# Nanobody substitutions against a Clostridium sensor histidine kinase

Target, a Clostridium sensor histidine kinase (possibly a single domain): MNNIQELIHTLRAQRHDFNNHISCIYGLLKTGEINVAKEYSEKLASKTSEINTILNIDIPIIAALLNFKLSIAKERKIELYIDINLPKDIKIDPVNISILLGNALDNAIEACENIADGNKFIRIKMYIEKVHLIIKITNTTNRAKQEGTEEHKTTHPDKENHGFGLENINYIVNKYDGLIQIEEKENLFILNIALLIK

Starting nanobody (VHH): QVQLQESGGGLVQAGGSLRLSCAASGRISDFNRVGWYRQAPGKERELVATINRVDEADYADSVRGRFTIARDNAKNTVYLQMNSLNPEDTAVYYCNALKLVMDTLESYHYWGQGTQVTVSS

Structure prediction before any mutation:
Amino acid sequence: MNNIQELIHTLRAQRHDFNNHISCIYGLLKTGEINVAKEYSEKLASKTSEINTILNIDIPIIAALLNFKLSIAKERKIELYIDINLPKDIKIDPVNISILLGNALDNAIEACENIADGNKFIRIKMYIEKVHLIIKITNTTNRAKQEGTEEHKTTHPDKENHGFGLENINYIVNKYDGLIQIEEKENLFILNIALLIK
Amino acid sequence: QVQLQESGGGLVQAGGSLRLSCAASGRISDFNRVGWYRQAPGKERELVATINRVDEADYADSVRGRFTIARDNAKNTVYLQMNSLNPEDTAVYYCNALKLVMDTLESYHYWGQGTQVTVSS
Repeated sequence: MNNIQELIHTLRAQRHDFNNHISCIYGLLKTGEINVAKEYSEKLASKTSEINTILNIDIPIIAALLNFKLSIAKERKIELYIDINLPKDIKIDPVNISILLGNALDNAIEACENIADGNKFIRIKMYIEKVHLIIKITNTTNRAKQEGTEEHKTTHPDKENHGFGLENINYIVNKYDGLIQIEEKENLFILNIALLIK
Repeated sequence: QVQLQESGGGLVQAGGSLRLSCAASGRISDFNRVGWYRQAPGKERELVATINRVDEADYADSVRGRFTIARDNAKNTVYLQMNSLNPEDTAVYYCNALKLVMDTLESYHYWGQGTQVTVSS
């Protein structure tokens, strides 16, 4: 499932009026009604202000994506642990980071929802280490497997990979000269990503 | 352990063309980015062109529009097509491959031995 299809599905299932809000804001901006668009946006943001206050992220599109996914996870009784430390002027297109995060979080939420009995949590770590952006997403899962990562799956998705979200993630990883590695431990799924920053 | 071998250099008249090749001993698709650098006498080595795993290419301003980089994963080869050459393109051209290692998060550059390109006026 590609990121666009997953986003459309999620929006239809969760927040049907989200598209109406986006269309209104876009129309106001397009006709030059900047102050009206600002007031409208501020009213919408106050409905999620508690989440925005907790997330200290200086990149608006990433913050908006995470607030949306946090709302979904909270409805699904999934605990979230967020540890994000990004500079304001990161040299990776924030849209691509948001697509990557959106696909990874959708997969993590789906895996948590498949847990019949046990803890449901998602941990997100993002930080800069030297010349790399590090993204680590850990979620609980039903899969108590002993099989670790396979080498072709860490560089991944080749012809044997059947996940739409992983294809989208891998494309972005390769675009930024990066690596992807999947680890599976008992009831945990760990997605490790490194992207090269110019 | 991975070895890169350039070929296709030589002497060419201004306005002419050359095609450089770089053969890799391993799988070239294992590298995050491959490309070409050059070093003219008395100058520092400079980037010429690179290409990533999704075939997006980056070029130095001085060669944009005249040079084209391409990768052939089946032949484990990187090509640099150089058109409209001028004497300022005279240099030793080096093949380069970049590999990121997850365990250390370090980027390693592998270099060929270089091939001489000389453009006469």

The site on the target comprised a helix (Y171, N174, K175), loop residues (K130, D177, G178, K198) and a strand surface including E129, H132, L179, Q181 and N192 to A194. Numbering is sequential along each chain, without an antibody scheme.

Every structure and effect reported here was computed, not measured. Each round modified the template, the best design so far, and was compared with it. All substitutions were in the nanobody.

## Round 1: R33K

R33K in CDR1 was predicted to be damaging. Like arginine, lysine lay against target D177, formed a salt bridge with it and sat near the like charge of target K198. The contacts therefore did not explain the loss, and the template kept R33.

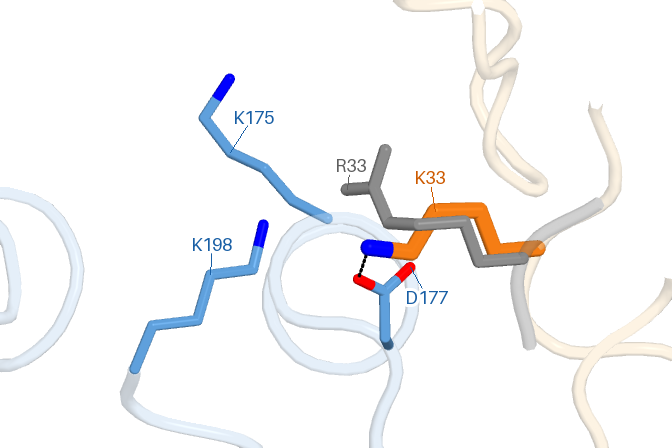
R33K beside target K175, D177 and K198, with the old side chain gray, the new one orange and target residues blue. Only one of the repeated predictions is pictured each time, with dashes for its possible hydrogen bonds; a bond that most other predictions lack is treated as absent in the text.

## Round 2: L100F

The calculation favored L100F in CDR3. Leucine had rested on target H132, G178 and L179; phenylalanine kept these and reached A194, while nanobody E106 gained a salt bridge with target K130. The broader ring probably covered this partly nonpolar surface more fully. F100 entered the template.

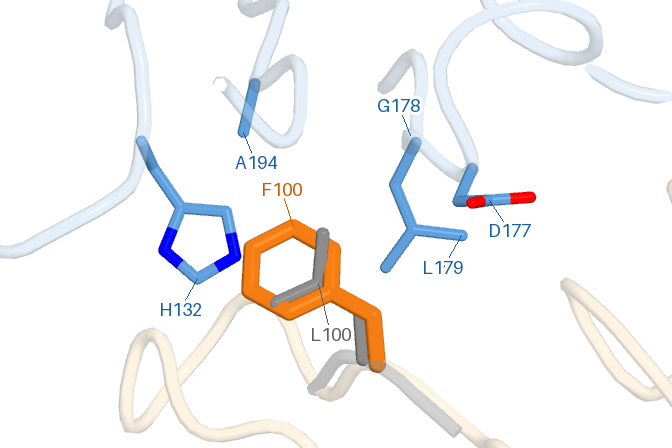
L100F with target H132, G178, L179 and A194.

## Round 3: R33K, N52L, E56D

Combining R33K with the CDR2 substitutions N52L and E56D was expected to hurt badly. The variant had no reliable placement on the target. In the template, R33 paired with target D177, N52 hydrogen-bonded to the backbone of target K175, and E56 formed a salt bridge with that lysine. Leucine's side chain cannot hydrogen-bond and aspartate has less reach, but the individual effects were unresolved. The template was unchanged.

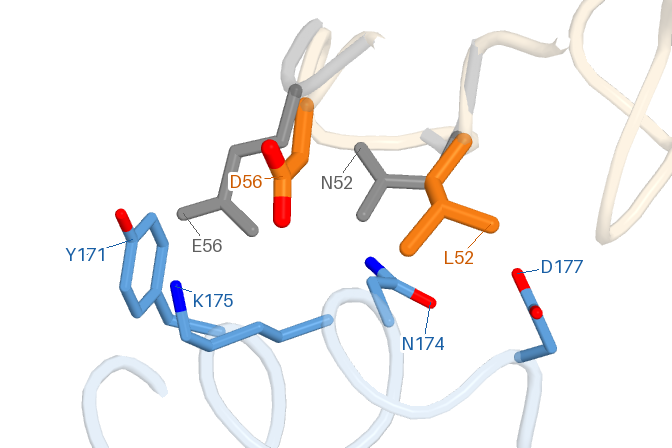
N52L and E56D, laid onto the earlier design's pose, near target Y171, N174, K175 and D177.

## Round 4: N32Q

N32Q in CDR1 was predicted to be advantageous. Asparagine had touched target D177 and hydrogen-bonded to the backbone of D177 and G178. Glutamine kept only the bond to G178 but nestled against both residues, suggesting that a longer amide fitted this loop better. Nanobody M102 gained contact with target N192, and F100 lost contact with G178. Q32 was carried forward.

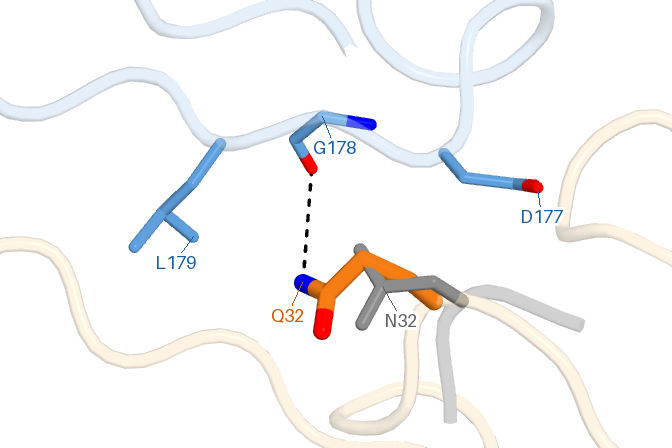
N32Q beside target D177, G178 and L179.

## Round 5: M102Y

M102Y in CDR3 was disfavored by the calculation. Methionine had stretched across target L179, Q181, N192, I193 and A194. Tyrosine lost Q181 and I193, and nanobody Q32 stopped packing against G178. A rigid ring may have followed the strand surface less closely than a flexible chain. M102 stayed.

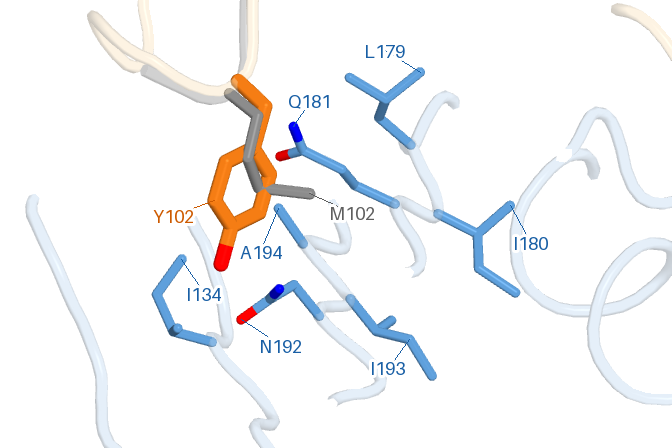
M102Y with target L179, Q181, N192, I193 and A194.

## Round 6: M102H

M102H was predicted to be severely damaging. Histidine touched target L179 and Q181 and hydrogen-bonded to the latter, but gave up N192 through A194. The Q32 packing against target G178 and the E106 salt bridge with target K130 also disappeared. The new hydrogen bond apparently could not make up for these losses, and methionine remained.

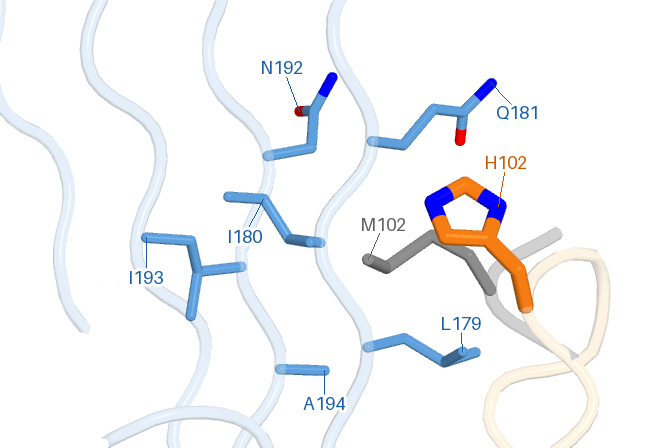
M102H with target L179, Q181, N192, I193 and A194.

## Round 7: Q32R, M102L, E106W

The calculation strongly disfavored Q32R, M102L and E106W together. No dependable complex emerged. The substitutions replaced the amide at target G178, the methionine on the strands and the acid paired with target K130, so any of them could have contributed. None was kept.

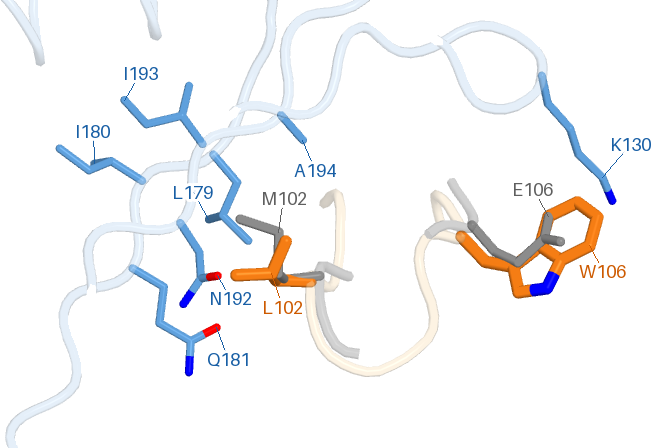
M102L and E106W near target K130, L179, Q181 and A194.

## Round 8: Q32H, M102Y, E106D

Q32H with M102Y and E106D was expected to hurt greatly. The variant's position on the target was uncertain. M102Y had already been disfavored alone; histidine may also have disturbed the bond to target G178, and aspartate may have fallen short of target K130. The template stood.

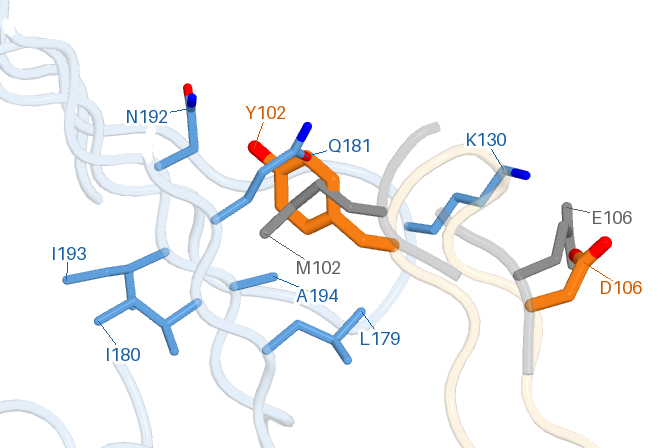
M102Y and E106D near target K130, L179, Q181 and A194.

## Round 9: L105T

L105T in CDR3 was predicted to be tolerated, with essentially no change. Leucine had touched target E129 and I134, whereas the smaller threonine reached only E129. Nanobody E106 now packed against target K130, and S107 hydrogen-bonded to target H132, perhaps offsetting the loss. The template retained L105.

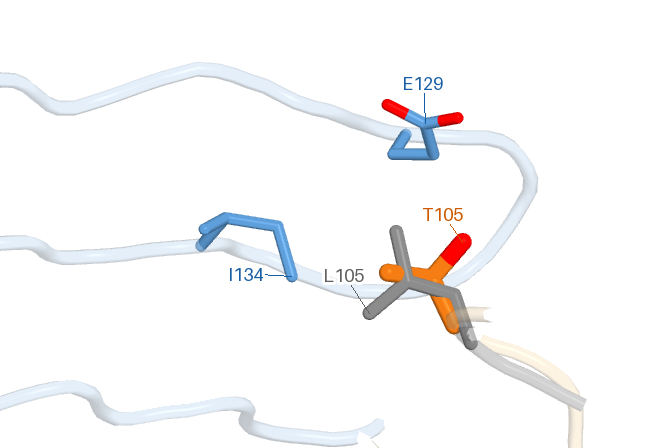
L105T beside target E129 and I134.

## Round 10: N52Y

N52Y in CDR2 was heavily disfavored by the calculation. By this stage N52 only grazed target N174, K175 and D177, yet tyrosine left the nanobody without a credible docked position. A bulky ring may have crowded the interface or altered CDR2, though no contacts were available to confirm this. N52 was retained.

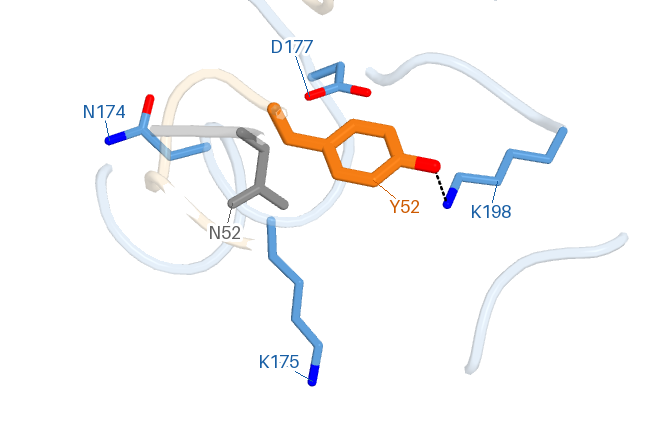
N52Y near target N174, K175, D177 and K198.

## Round 11: R33K, E106Y, S107L

A large loss was predicted for R33K, E106Y and S107L combined. No trustworthy arrangement was found. Besides the lysine disfavored in round 1, the variant lacked the charge that paired with target K130 and had a larger residue where S107 had brushed target H132. Their shares of the loss were unknown, and all were discarded.

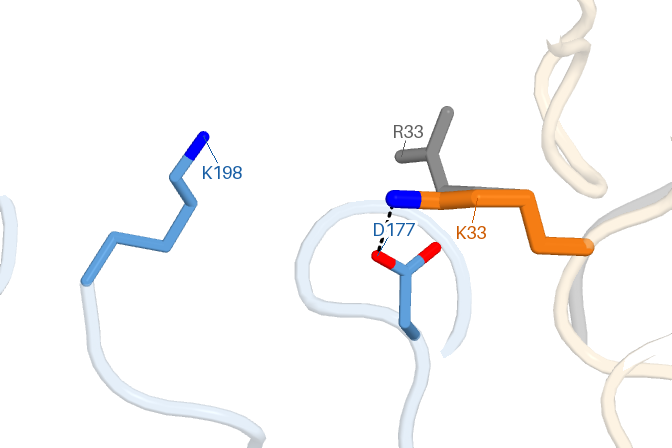
R33K near target D177 and K198.

## Round 12: L105Y

The calculation was indifferent to L105Y. Tyrosine preserved leucine's contacts with target E129 and I134 and added a hydrogen bond to target Y127. Nanobody T104 gained a backbone hydrogen bond with target K130, and E106 packed against that lysine. These additions brought no clear benefit, so L105 stayed; with round 9, this suggested a permissive position.

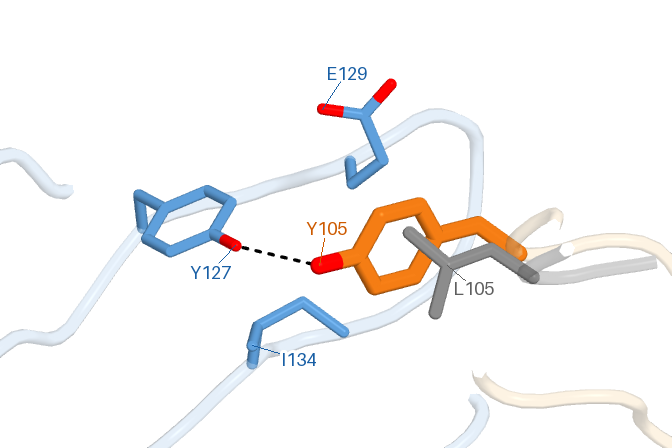
L105Y with target Y127, E129 and I134.

## Round 13: Q32N, R53L, V54S

Q32N with R53L and V54S in CDR2 was predicted to be highly damaging. The return to asparagine lost packing against target G178. R53 had lain against target N174 and hydrogen-bonded to it, but leucine scarcely reached it. V54 had covered target Y171, N174 and K175, while serine offered only a hydrogen bond to N174.

Nanobody N52 gained a bond to the N174 backbone, and E56 shifted its packing from K175 to Y171, bonding there too. These polar gains seemingly did not replace the close fit against the helix and loop. The template was kept.

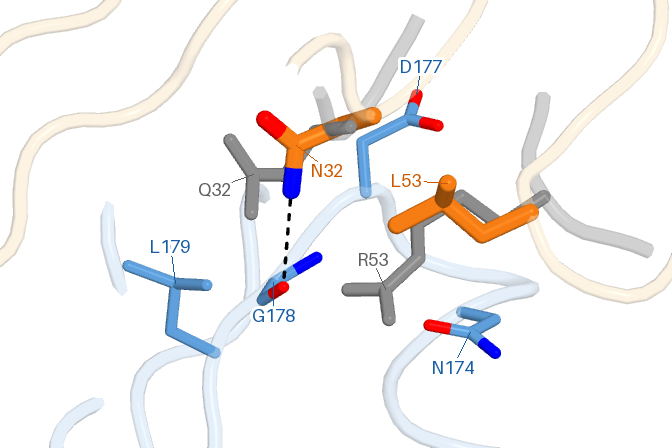
Q32N and R53L with target N174, D177, G178 and L179.

## Round 14: L98K, D103E, L105T

The CDR3 substitutions L98K, D103E and L105T were together expected to help. L98 had made no consistent target contact, whereas lysine formed a salt bridge with target D177, already the partner of R33. Position 103 only skimmed target Q181 with either acid. As in round 9, T105 kept target E129 and lost I134, and E106 gained packing against target K130.

Since L105T alone had been neutral, the new salt bridge was a plausible source of the gain, but L98K was never tested separately. All three substitutions joined the template.

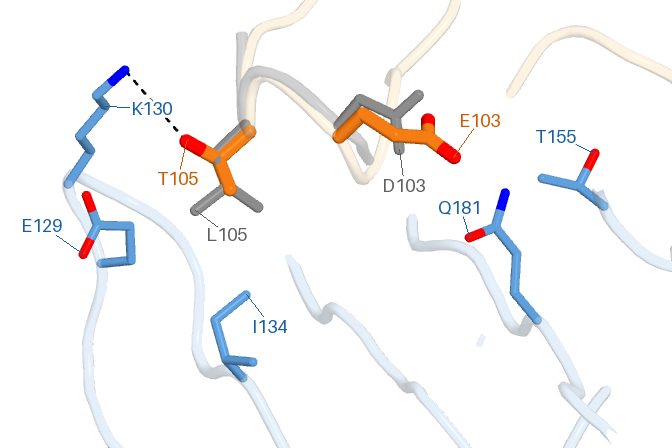
L105T and D103E near target E129, K130, I134 and Q181.

## Round 15: Q32L

Q32L was expected to hurt substantially. Leucine still touched target D177 but lost the packing and backbone hydrogen bond at G178. Nanobody K98 also lost its salt bridge with D177, R33 its packing against D177, and E106 its packing against K130. The amide may thus have helped position other residues against the target. Q32 remained.

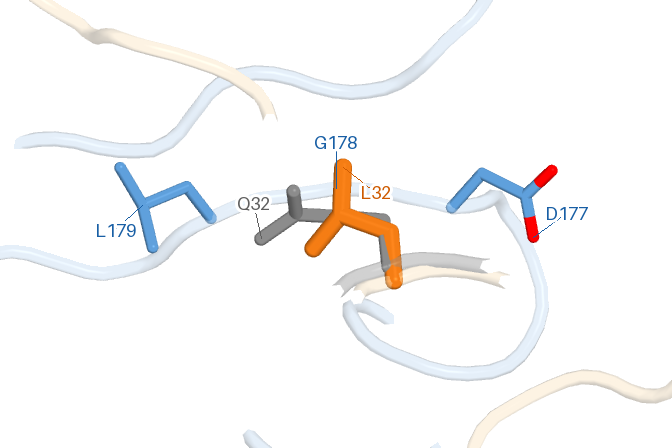
Q32L beside target D177, G178 and L179.

## Round 16: S29G, R53D, S107R

The set S29G, R53D and S107R was sharply disfavored. It yielded no convincing binding geometry. S29 had lacked a persistent target contact and S107 had only brushed target H132, while R53 had engaged target N174. A short acid could have broken that interaction, but glycine's flexibility or the added arginine might also have mattered. The template did not change.

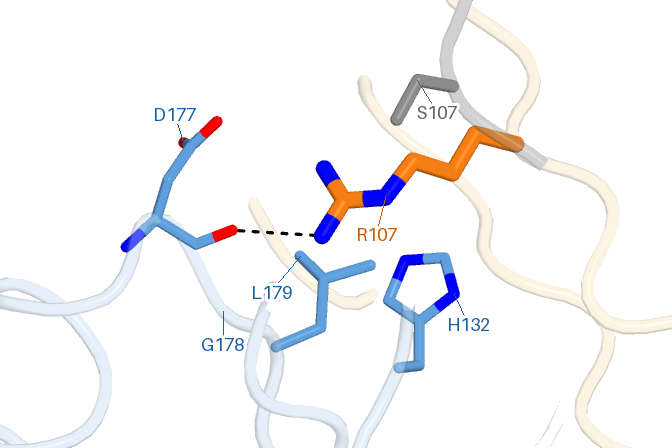
S107R near target H132, D177, G178 and L179.

## Round 17: R27S

R27S in CDR1 was predicted to be neutral. Neither arginine nor serine held a lasting contact with the target, consistent with a position outside the interface. R27 was left in place.

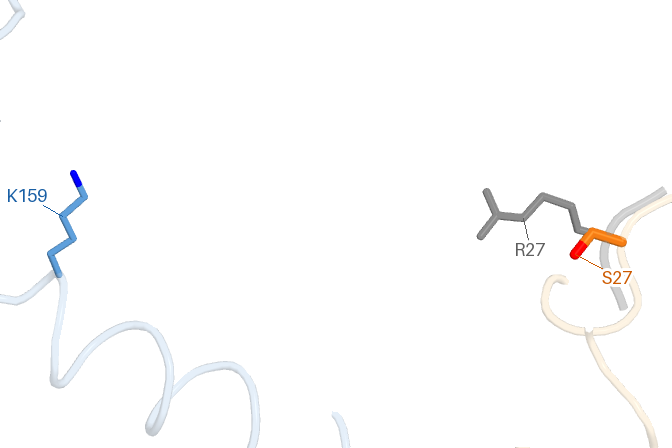
R27S with target K159.

## The resulting design

The best design was the round 14 template, carrying N32Q, L98K, L100F, D103E and L105T. It was predicted to be far better than the start, and its interface was modelled with confidence.

Final nanobody: QVQLQESGGGLVQAGGSLRLSCAASGRISDFQRVGWYRQAPGKERELVATINRVDEADYADSVRGRFTIARDNAKNTVYLQMNSLNPEDTAVYYCNAKKFVMETTESYHYWGQGTQVTVSS

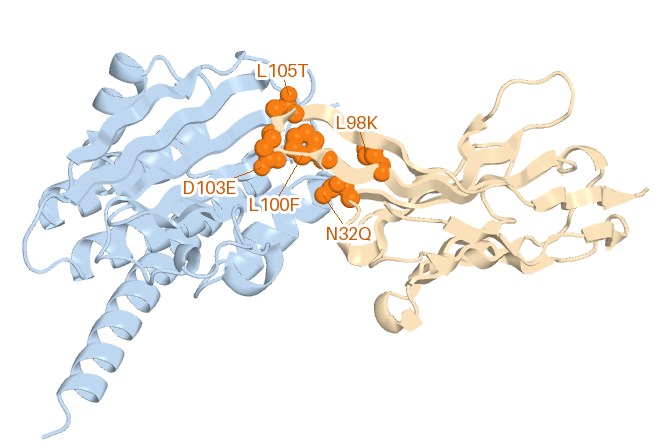
The whole final complex, with the target pale blue, the nanobody pale orange and side chains differing from the start as orange spheres.

## What the target wants from a binder

At the target's D177–G178 loop, the predictions favored an amide at nanobody position 32, glutamine over asparagine, and arginine over lysine at 33. A further positive charge toward D177, from K98, belonged to a favored combination. On the strands, they favored aromatic F100 against target H132, L179 and A194, and flexible M102 across L179, Q181 and N192 to A194.

The best design also kept R53, V54 and E56 against the target helix and E106 paired with target K130. These were changed only in combinations, all strongly disfavored, so their individual importance was less certain. Positions 27 and 105 accepted the alternatives tried.

The predictions argued against leucine at 32, tyrosine or histidine at 102, and tyrosine at 52. More broadly, they disfavored giving up close packing in exchange for new hydrogen bonds.